Student: The target is a phage tail assembly protein from Rhodobacterales: MTRLIQPIHRGETVIAEVAVRKPDTGAMRGLKLTDVLQMDVNSMVRLLPRVTEPALMPSEVEALELPDLLALSSEVVGFFMTAEQIRQERATLQ

The starting design is a 65-residue minibinder: SDEEVEELSEKEAEMFARMFLGLLKIAYKKYGDEVKKIIFDFYKKIAGKKNAKKMMKALEKIVAE

Predicted complex (target, then binder):
Amino acid sequence: MTRLIQPIHRGETVIAEVAVRKPDTGAMRGLKLTDVLQMDVNSMVRLLPRVTEPALMPSEVEALELPDLLALSSEVVGFFMTAEQIRQERATLQ
Amino acid sequence: SDEEVEELSEKEAEMFARMFLGLLKIAYKKYGDEVKKIIFDFYKKIAGKKNAKKMMKALEKIVAE
Repeated sequence: MTRLIQPIHRGETVIAEVAVRKPDTGAMRGLKLTDVLQMDVNSMVRLLPRVTEPALMPSEVEALELPDLLALSSEVVGFFMTAEQIRQERATLQ
Repeated sequence: SDEEVEELSEKEAEMFARMFLGLLKIAYKKYGDEVKKIIFDFYKKIAGKKNAKKMMKALEKIVAE
């Protein structure tokens, strides 16, 4: 669970905490992994609705305060870039 | 299962910090200390605490450019 610095308001409903799940192949459809790893904002606007609970609307992702977008995007990228994967990438580049 | 990554050189830490540079640079430049913990926690998750310190120093250098 990620607690939002600026909660999202859906009328009277307030979303203050958001869970991010590991993206599967379906969640990645139409997206480039390189853009996701770079935390490309347009890619995050498309991806976060598919992997958040409660599921965020694209317009809500666009309206996030930058620290909140960073926190959620970091959770997504963290599923792809584990410490083991960093080690493997490092070994390949050397 | 998640073993600590061996210590990165300063050049390696900079290269990995640049990999994620878009949003992280903008956020750090605009919010400074308010986002520092979020960025550090991200680096720690992917590369371990020691390397996260190096990657954070690299990011600070990059932002100062």

Where do they meet?

Tutor: On a largely helical surface of the target. The binder's two helices cover a hydrophobic patch including target Met39, Leu70, Val77 and Met81, while its N-terminal loop and the start of its first helix lie near target Ile86 and Arg90. Every structure and binding outcome here is computed, not measured.

Student: Does L23K+Y31H compromise predicted binding relative to the starting design?

Tutor: Yes, it does. Binder Leu23 rests against target Met39, Leu69 and Leu70, whereas lysine leaves them for target Val41. Binder His31 keeps the tyrosine's contact with target Pro67 but loses Leu66. A charge probably suits that greasy patch poorly, though either change could be responsible.

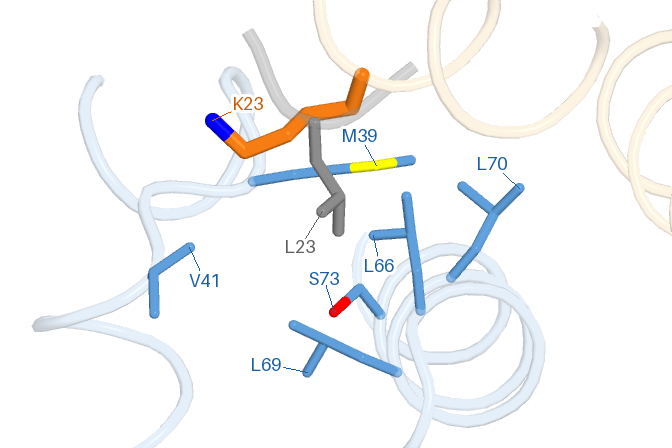
L23K, with the old side chain gray, the new one orange, and target residues including Met39, Val41, Leu69 and Leu70 blue. In every panel, a dashed line is a polar contact in that particular model; the discussion ignores those that don't recur across predictions.

Student: If L8E+F42Y were the only difference from the incumbent, our best design so far, would predicted binding stay the same?

Tutor: No, it would fall sharply. In the incumbent, binder Leu8 leans on target Arg90, and binder Phe42 sits against target Met39, Ser74 and Val77. The variant has no reliable placement, so its contacts are unknown. An added hydroxyl may be hard to accommodate at 42, but that is inference.

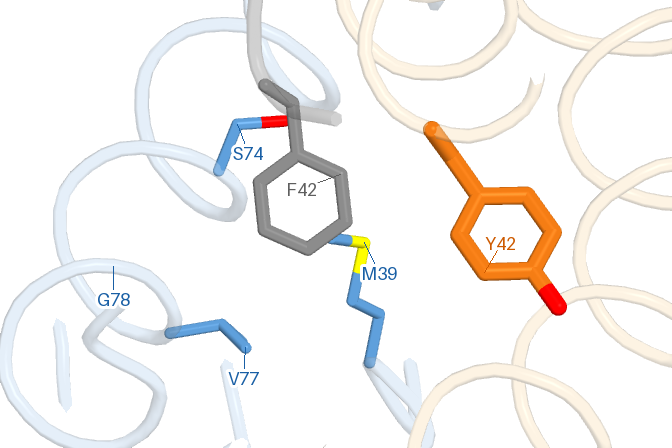
F42Y laid onto the earlier design's pose, beside target Met39, Ser74 and Val77.

Student: Up, down or flat: how does F20H+L23H affect modelled binding?

Tutor: Down. Binder Phe20 covers target Val77 and Met81; histidine instead hydrogen-bonds to the backbone of target Leu37 and touches Gln38 and Met39. Binder His23 keeps target Met39 but trades Leu69 and Leu70 for Asp40 and Val41. The new bond apparently cannot repay the lost hydrophobic packing.

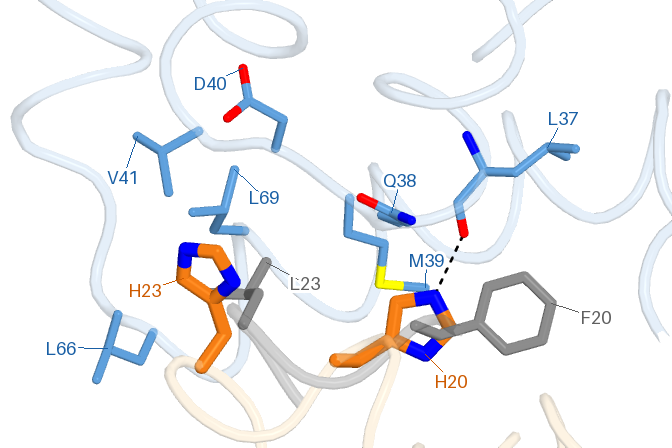
F20H+L23H near target Leu37, Gln38, Met39, Asp40 and Val41.

Student: Is predicted binding lower or higher after G22D+F42L?

Tutor: Lower. Binder Gly22 grazes target Gln38, and aspartate finds no lasting partner. Binder Leu42 retains target Ser74 and Val77 but misses Met39, perhaps lacking the ring's reach. Binder Phe20 also shifts from target Met81 to Gln38 and Met39.

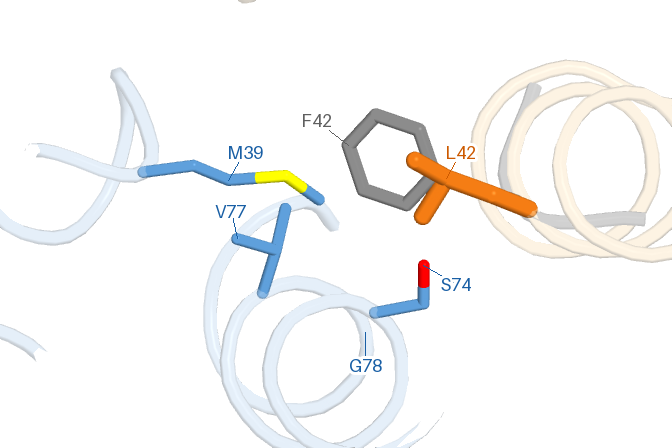
F42L beside target Met39, Ser74 and Val77.

Student: In your opinion, does L23A+F42H push expected affinity up or down?

Tutor: Far down, with no dependable pose. Binder Leu23 and Phe42 both cover target Met39 in the incumbent. Shrinking one and making the other polar plausibly strips that patch of its hydrophobic partners.

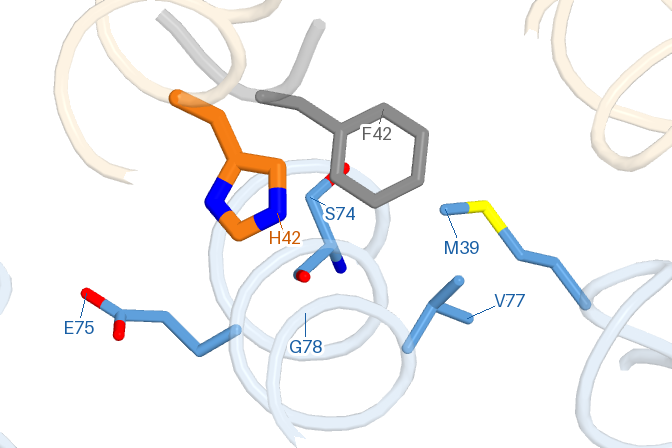
F42H with target Met39, Ser74, Glu75 and Val77.

Student: Does I26M+F42Q compromise predicted binding?

Tutor: Yes, severely, and the binder's position becomes uncertain. Binder Ile26 only brushes target Leu66, so I suspect the other change more: a flexible, polar amide is a poor substitute for a ring against target Met39 and Val77.

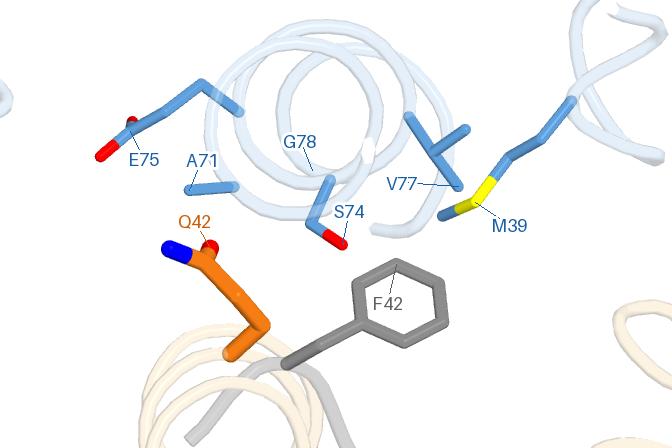
F42Q among target Met39, Ala71, Ser74 and Val77.

Student: With E7Q+A47H as the only difference, would modelled binding hold steady?

Tutor: No, it would drop steeply, with no trustworthy pose. Binder Glu7 has a backbone hydrogen bond with target Arg90, which glutamine could in principle keep, and binder Ala47 has no regular target contact. Those contacts don't explain the loss.

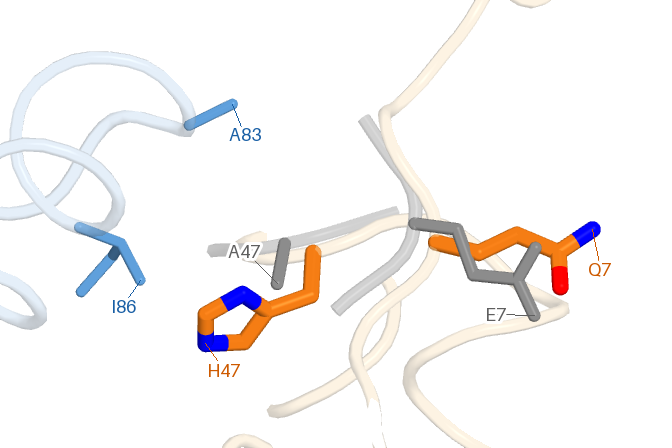
E7Q+A47H, with target Ala83 and Ile86.

Student: Is M15L+M19K predicted to send binding up, down or flat?

Tutor: About flat. Binder Leu15 touches target Leu93 as methionine does. Binder Met19 only skims target Leu37, Gln38 and Met81, while lysine forms a salt bridge with target Glu89. Binder Phe16 picks up target Leu93, but binder Glu6 loses its backbone bond to target Arg90. Gains and losses may cancel, and the starting design remains the incumbent.

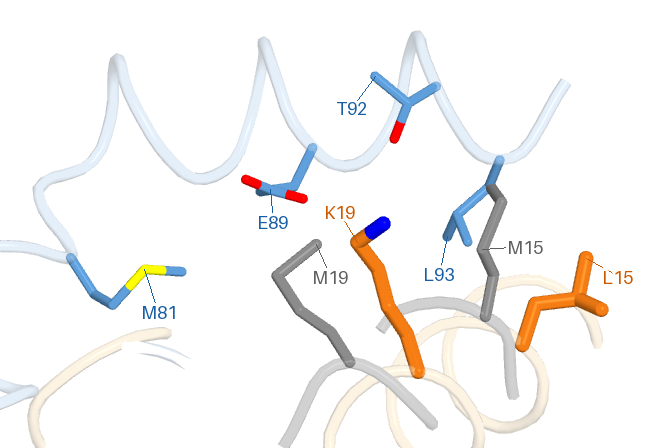
M15L+M19K near target Met81, Glu89 and Leu93.

Student: Is computed binding lower or higher after L21A?

Tutor: Much higher, making this the incumbent. Neither leucine nor alanine at binder position 21 has a steady target contact. Elsewhere, binder Met19 gains target Glu89 and binder Ile38 loses target Pro67, which hardly explains so large a gain. The smaller, helix-friendly residue might let the binder settle differently.

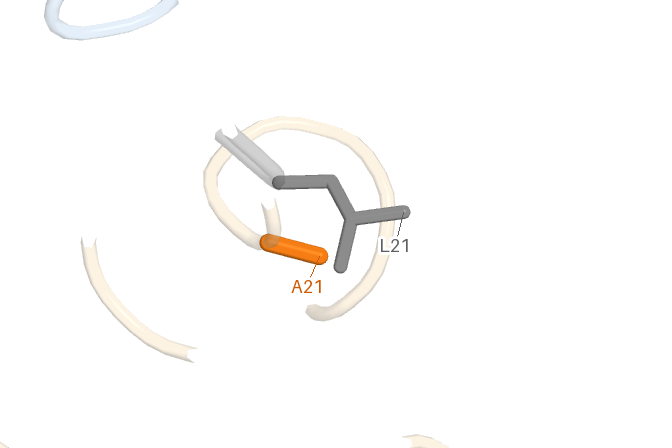
L21A, with no target residue near enough to be drawn.

Student: Which way do you think L23F pushes predicted affinity?

Tutor: Strongly down. Binder Phe23 keeps the leucine's contacts with target Met39, Leu69 and Leu70 and adds Leu66, while binder Ile38 regains target Pro67. More contact is no guarantee of a better fit. Since this change comes alone, I infer that the spot prefers leucine's size and shape to a rigid ring.

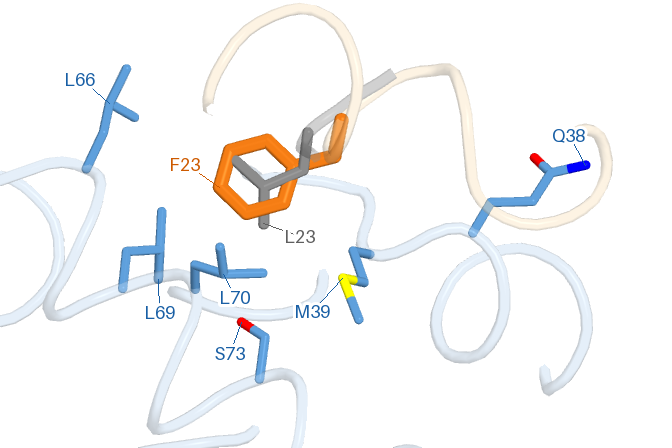
L23F among target Met39, Leu66, Leu69 and Leu70.

Student: Does M15L+F16Y compromise computed binding?

Tutor: Yes, greatly, leaving no convincing pose. In the starting design, binder Met15 touches target Leu93 and binder Phe16 nestles against target Ile86, Glu89 and Arg90. M15L was tolerated alongside M19K, so suspicion falls on the tyrosine's hydroxyl.

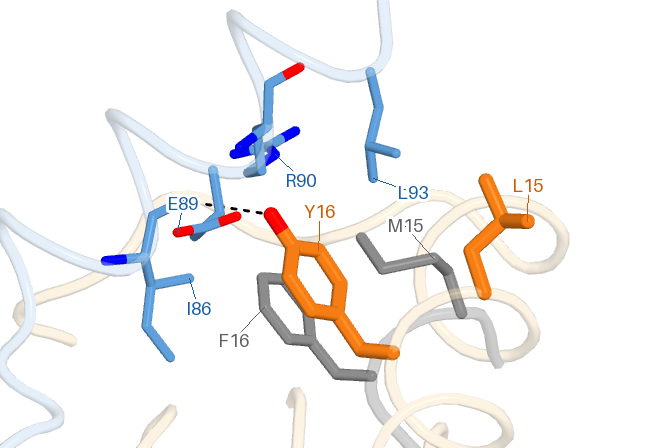
M15L+F16Y beside target Ile86, Glu89, Arg90 and Leu93.

Student: If only L8F+Y31Q set a variant apart from the incumbent, would predicted binding be unchanged?

Tutor: No, it would rise substantially, and both changes join L21A in the incumbent. Binder Phe8 keeps the leucine's contact with target Arg90 and also reaches Ile86, plausibly thanks to its broader surface. Binder Gln31 stays on target Leu66 and Pro67 without the tyrosine's hydrogen bond to Glu65. Binder Arg18 and Met19 gain backbone hydrogen bonds with target Gln38, and Met19 now rests on target Leu37. The credit belongs to the pair.

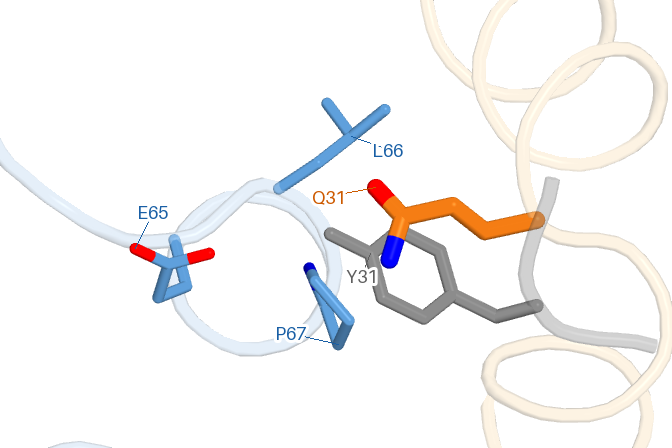
Y31Q beside target Glu65, Leu66 and Pro67.

Student: Up, down or flat for modelled binding with E7D+F16V?

Tutor: Far down. Binder Phe16 spans target Met81, Ile86, Glu89 and Arg90, but valine reaches only Ile86. The backbone bonds from binder positions 6 and 7 to target Arg90 also vanish, although binder Met15 moves onto that arginine. Either the smaller side chain or the altered loop could loosen this end.

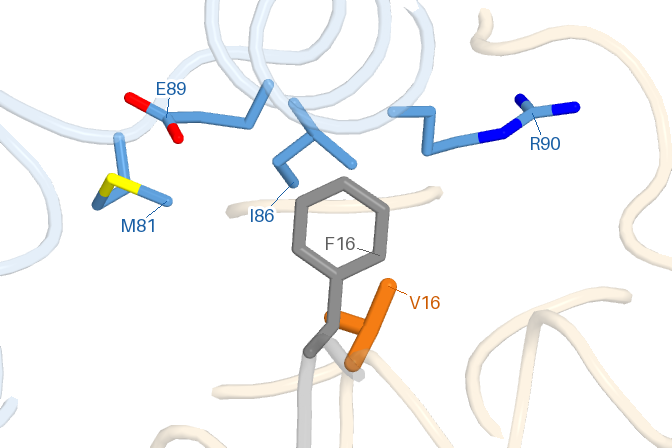
F16V with target Met81, Ile86, Glu89 and Arg90.

Student: Is expected binding lower or higher after F8Y+F42L?

Tutor: Much lower. Binder Tyr8 keeps the ring's contacts with target Ile86 and Arg90, though binder Val5 slips off target Ala83 and Ile86. Binder Leu42 again misses target Met39. That recurring loss suggests hydrophobicity alone is insufficient at 42.

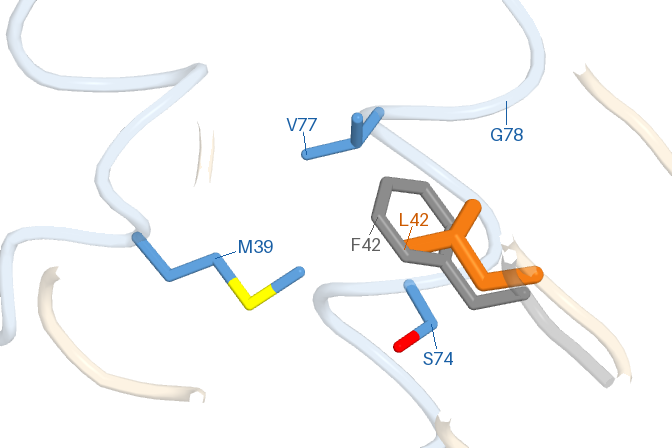
F42L near target Met39, Ser74, Val77 and Gly78.

Student: What's your view of F16Y+A27G: does predicted affinity go up or down?

Tutor: Down, by a lot. Binder Tyr16 holds only target Ile86, giving up Met81, Glu89 and Arg90, and binder Met15 and Met19 lose target Glu89 too. Binder Ala27 rests on target Leu66, which glycine merely grazes. The hydroxyl again looks awkward, but glycine may also destabilize the helix.

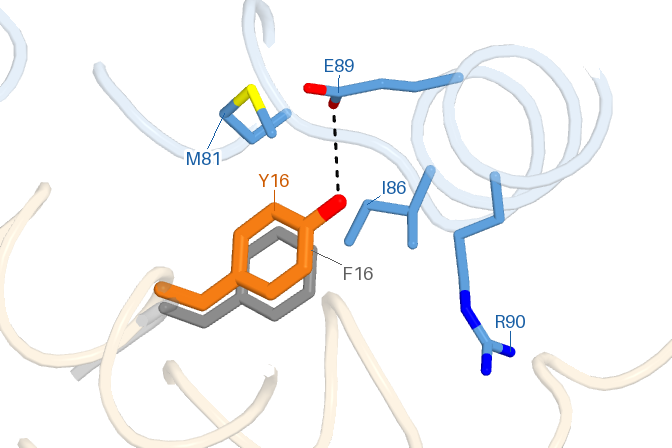
F16Y beside target Met81, Ile86, Glu89 and Arg90.

Student: Does L24Q+A47V compromise modelled binding?

Tutor: No, it improves it, and the incumbent takes both changes. Binder Val47 reaches target Ile86, which alanine does not. Binder Gln24 has only a glancing contact with target Met39 and Leu70, where leucine sits firmly, and binder Gln31 loses target Leu66. The new hydrophobic contact may outweigh those losses, though neither change is tested alone.

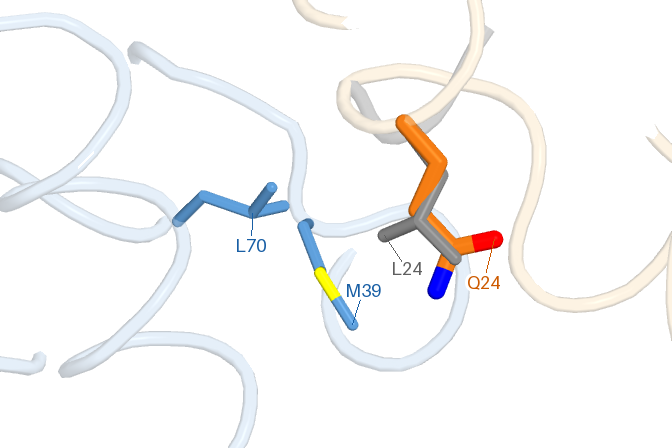
L24Q near target Met39 and Leu70.

Student: Were M19E the only difference, would predicted binding remain the same?

Tutor: Yes, essentially, so the incumbent keeps methionine. Binder Glu19 preserves the contact with target Leu37 and the backbone bond with Gln38, but loses the packing on Met81 and Glu89 and brings a like charge near Glu89. With lysine also tolerated earlier, this position seems forgiving.

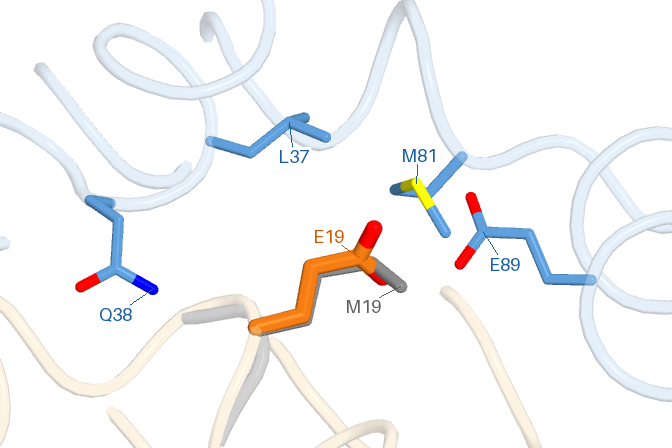
M19E among target Leu37, Gln38, Met81 and Glu89.

Student: Which design comes out best overall?

Tutor: The one carrying L8F+L21A+L24Q+Y31Q+A47V, predicted to bind far better than the start and with a confidently modelled interface: SDEEVEEFSEKEAEMFARMFAGLQKIAYKKQGDEVKKIIFDFYKKIVGKKNAKKMMKALEKIVAE

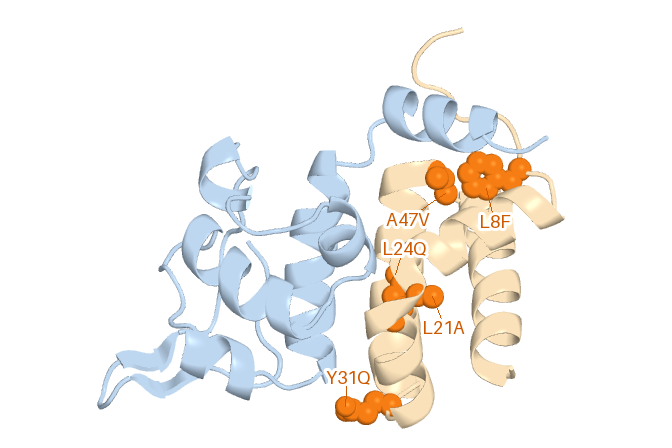
The final complex, with the target pale blue, the binder pale orange and side chains differing from the start as orange spheres.

Student: So what does this target want from a binder?

Tutor: The predictions favor well-fitted hydrophobic side chains. Binder Leu23 covers target Met39, Leu69 and Leu70, and binder Phe42 covers target Met39, Ser74 and Val77. Binder Phe20 lies on target Val77 and Met81, and binder Phe16 links target Met81 to Ile86 and Arg90. Binder Val35, Ile38 and Ile39 add cover around target Leu70.

Around that core, they favor binder Phe8 and Val47 against target Ile86, each gained with a glutamine, at 31 and 24 respectively, plus alanine at 21, away from the target. The best design also keeps backbone hydrogen bonds with target Gln38 and Arg90, and salt bridges from binder Glu12 to target Arg90 and binder Lys45 to target Glu75.

They disfavor polar or smaller replacements at binder positions 16, 23 and 42, histidine at 20, tyrosine at 16 or 42, and phenylalanine at 23, though only the last was tested alone. Binder position 19 accepts either charge with no clear predicted gain.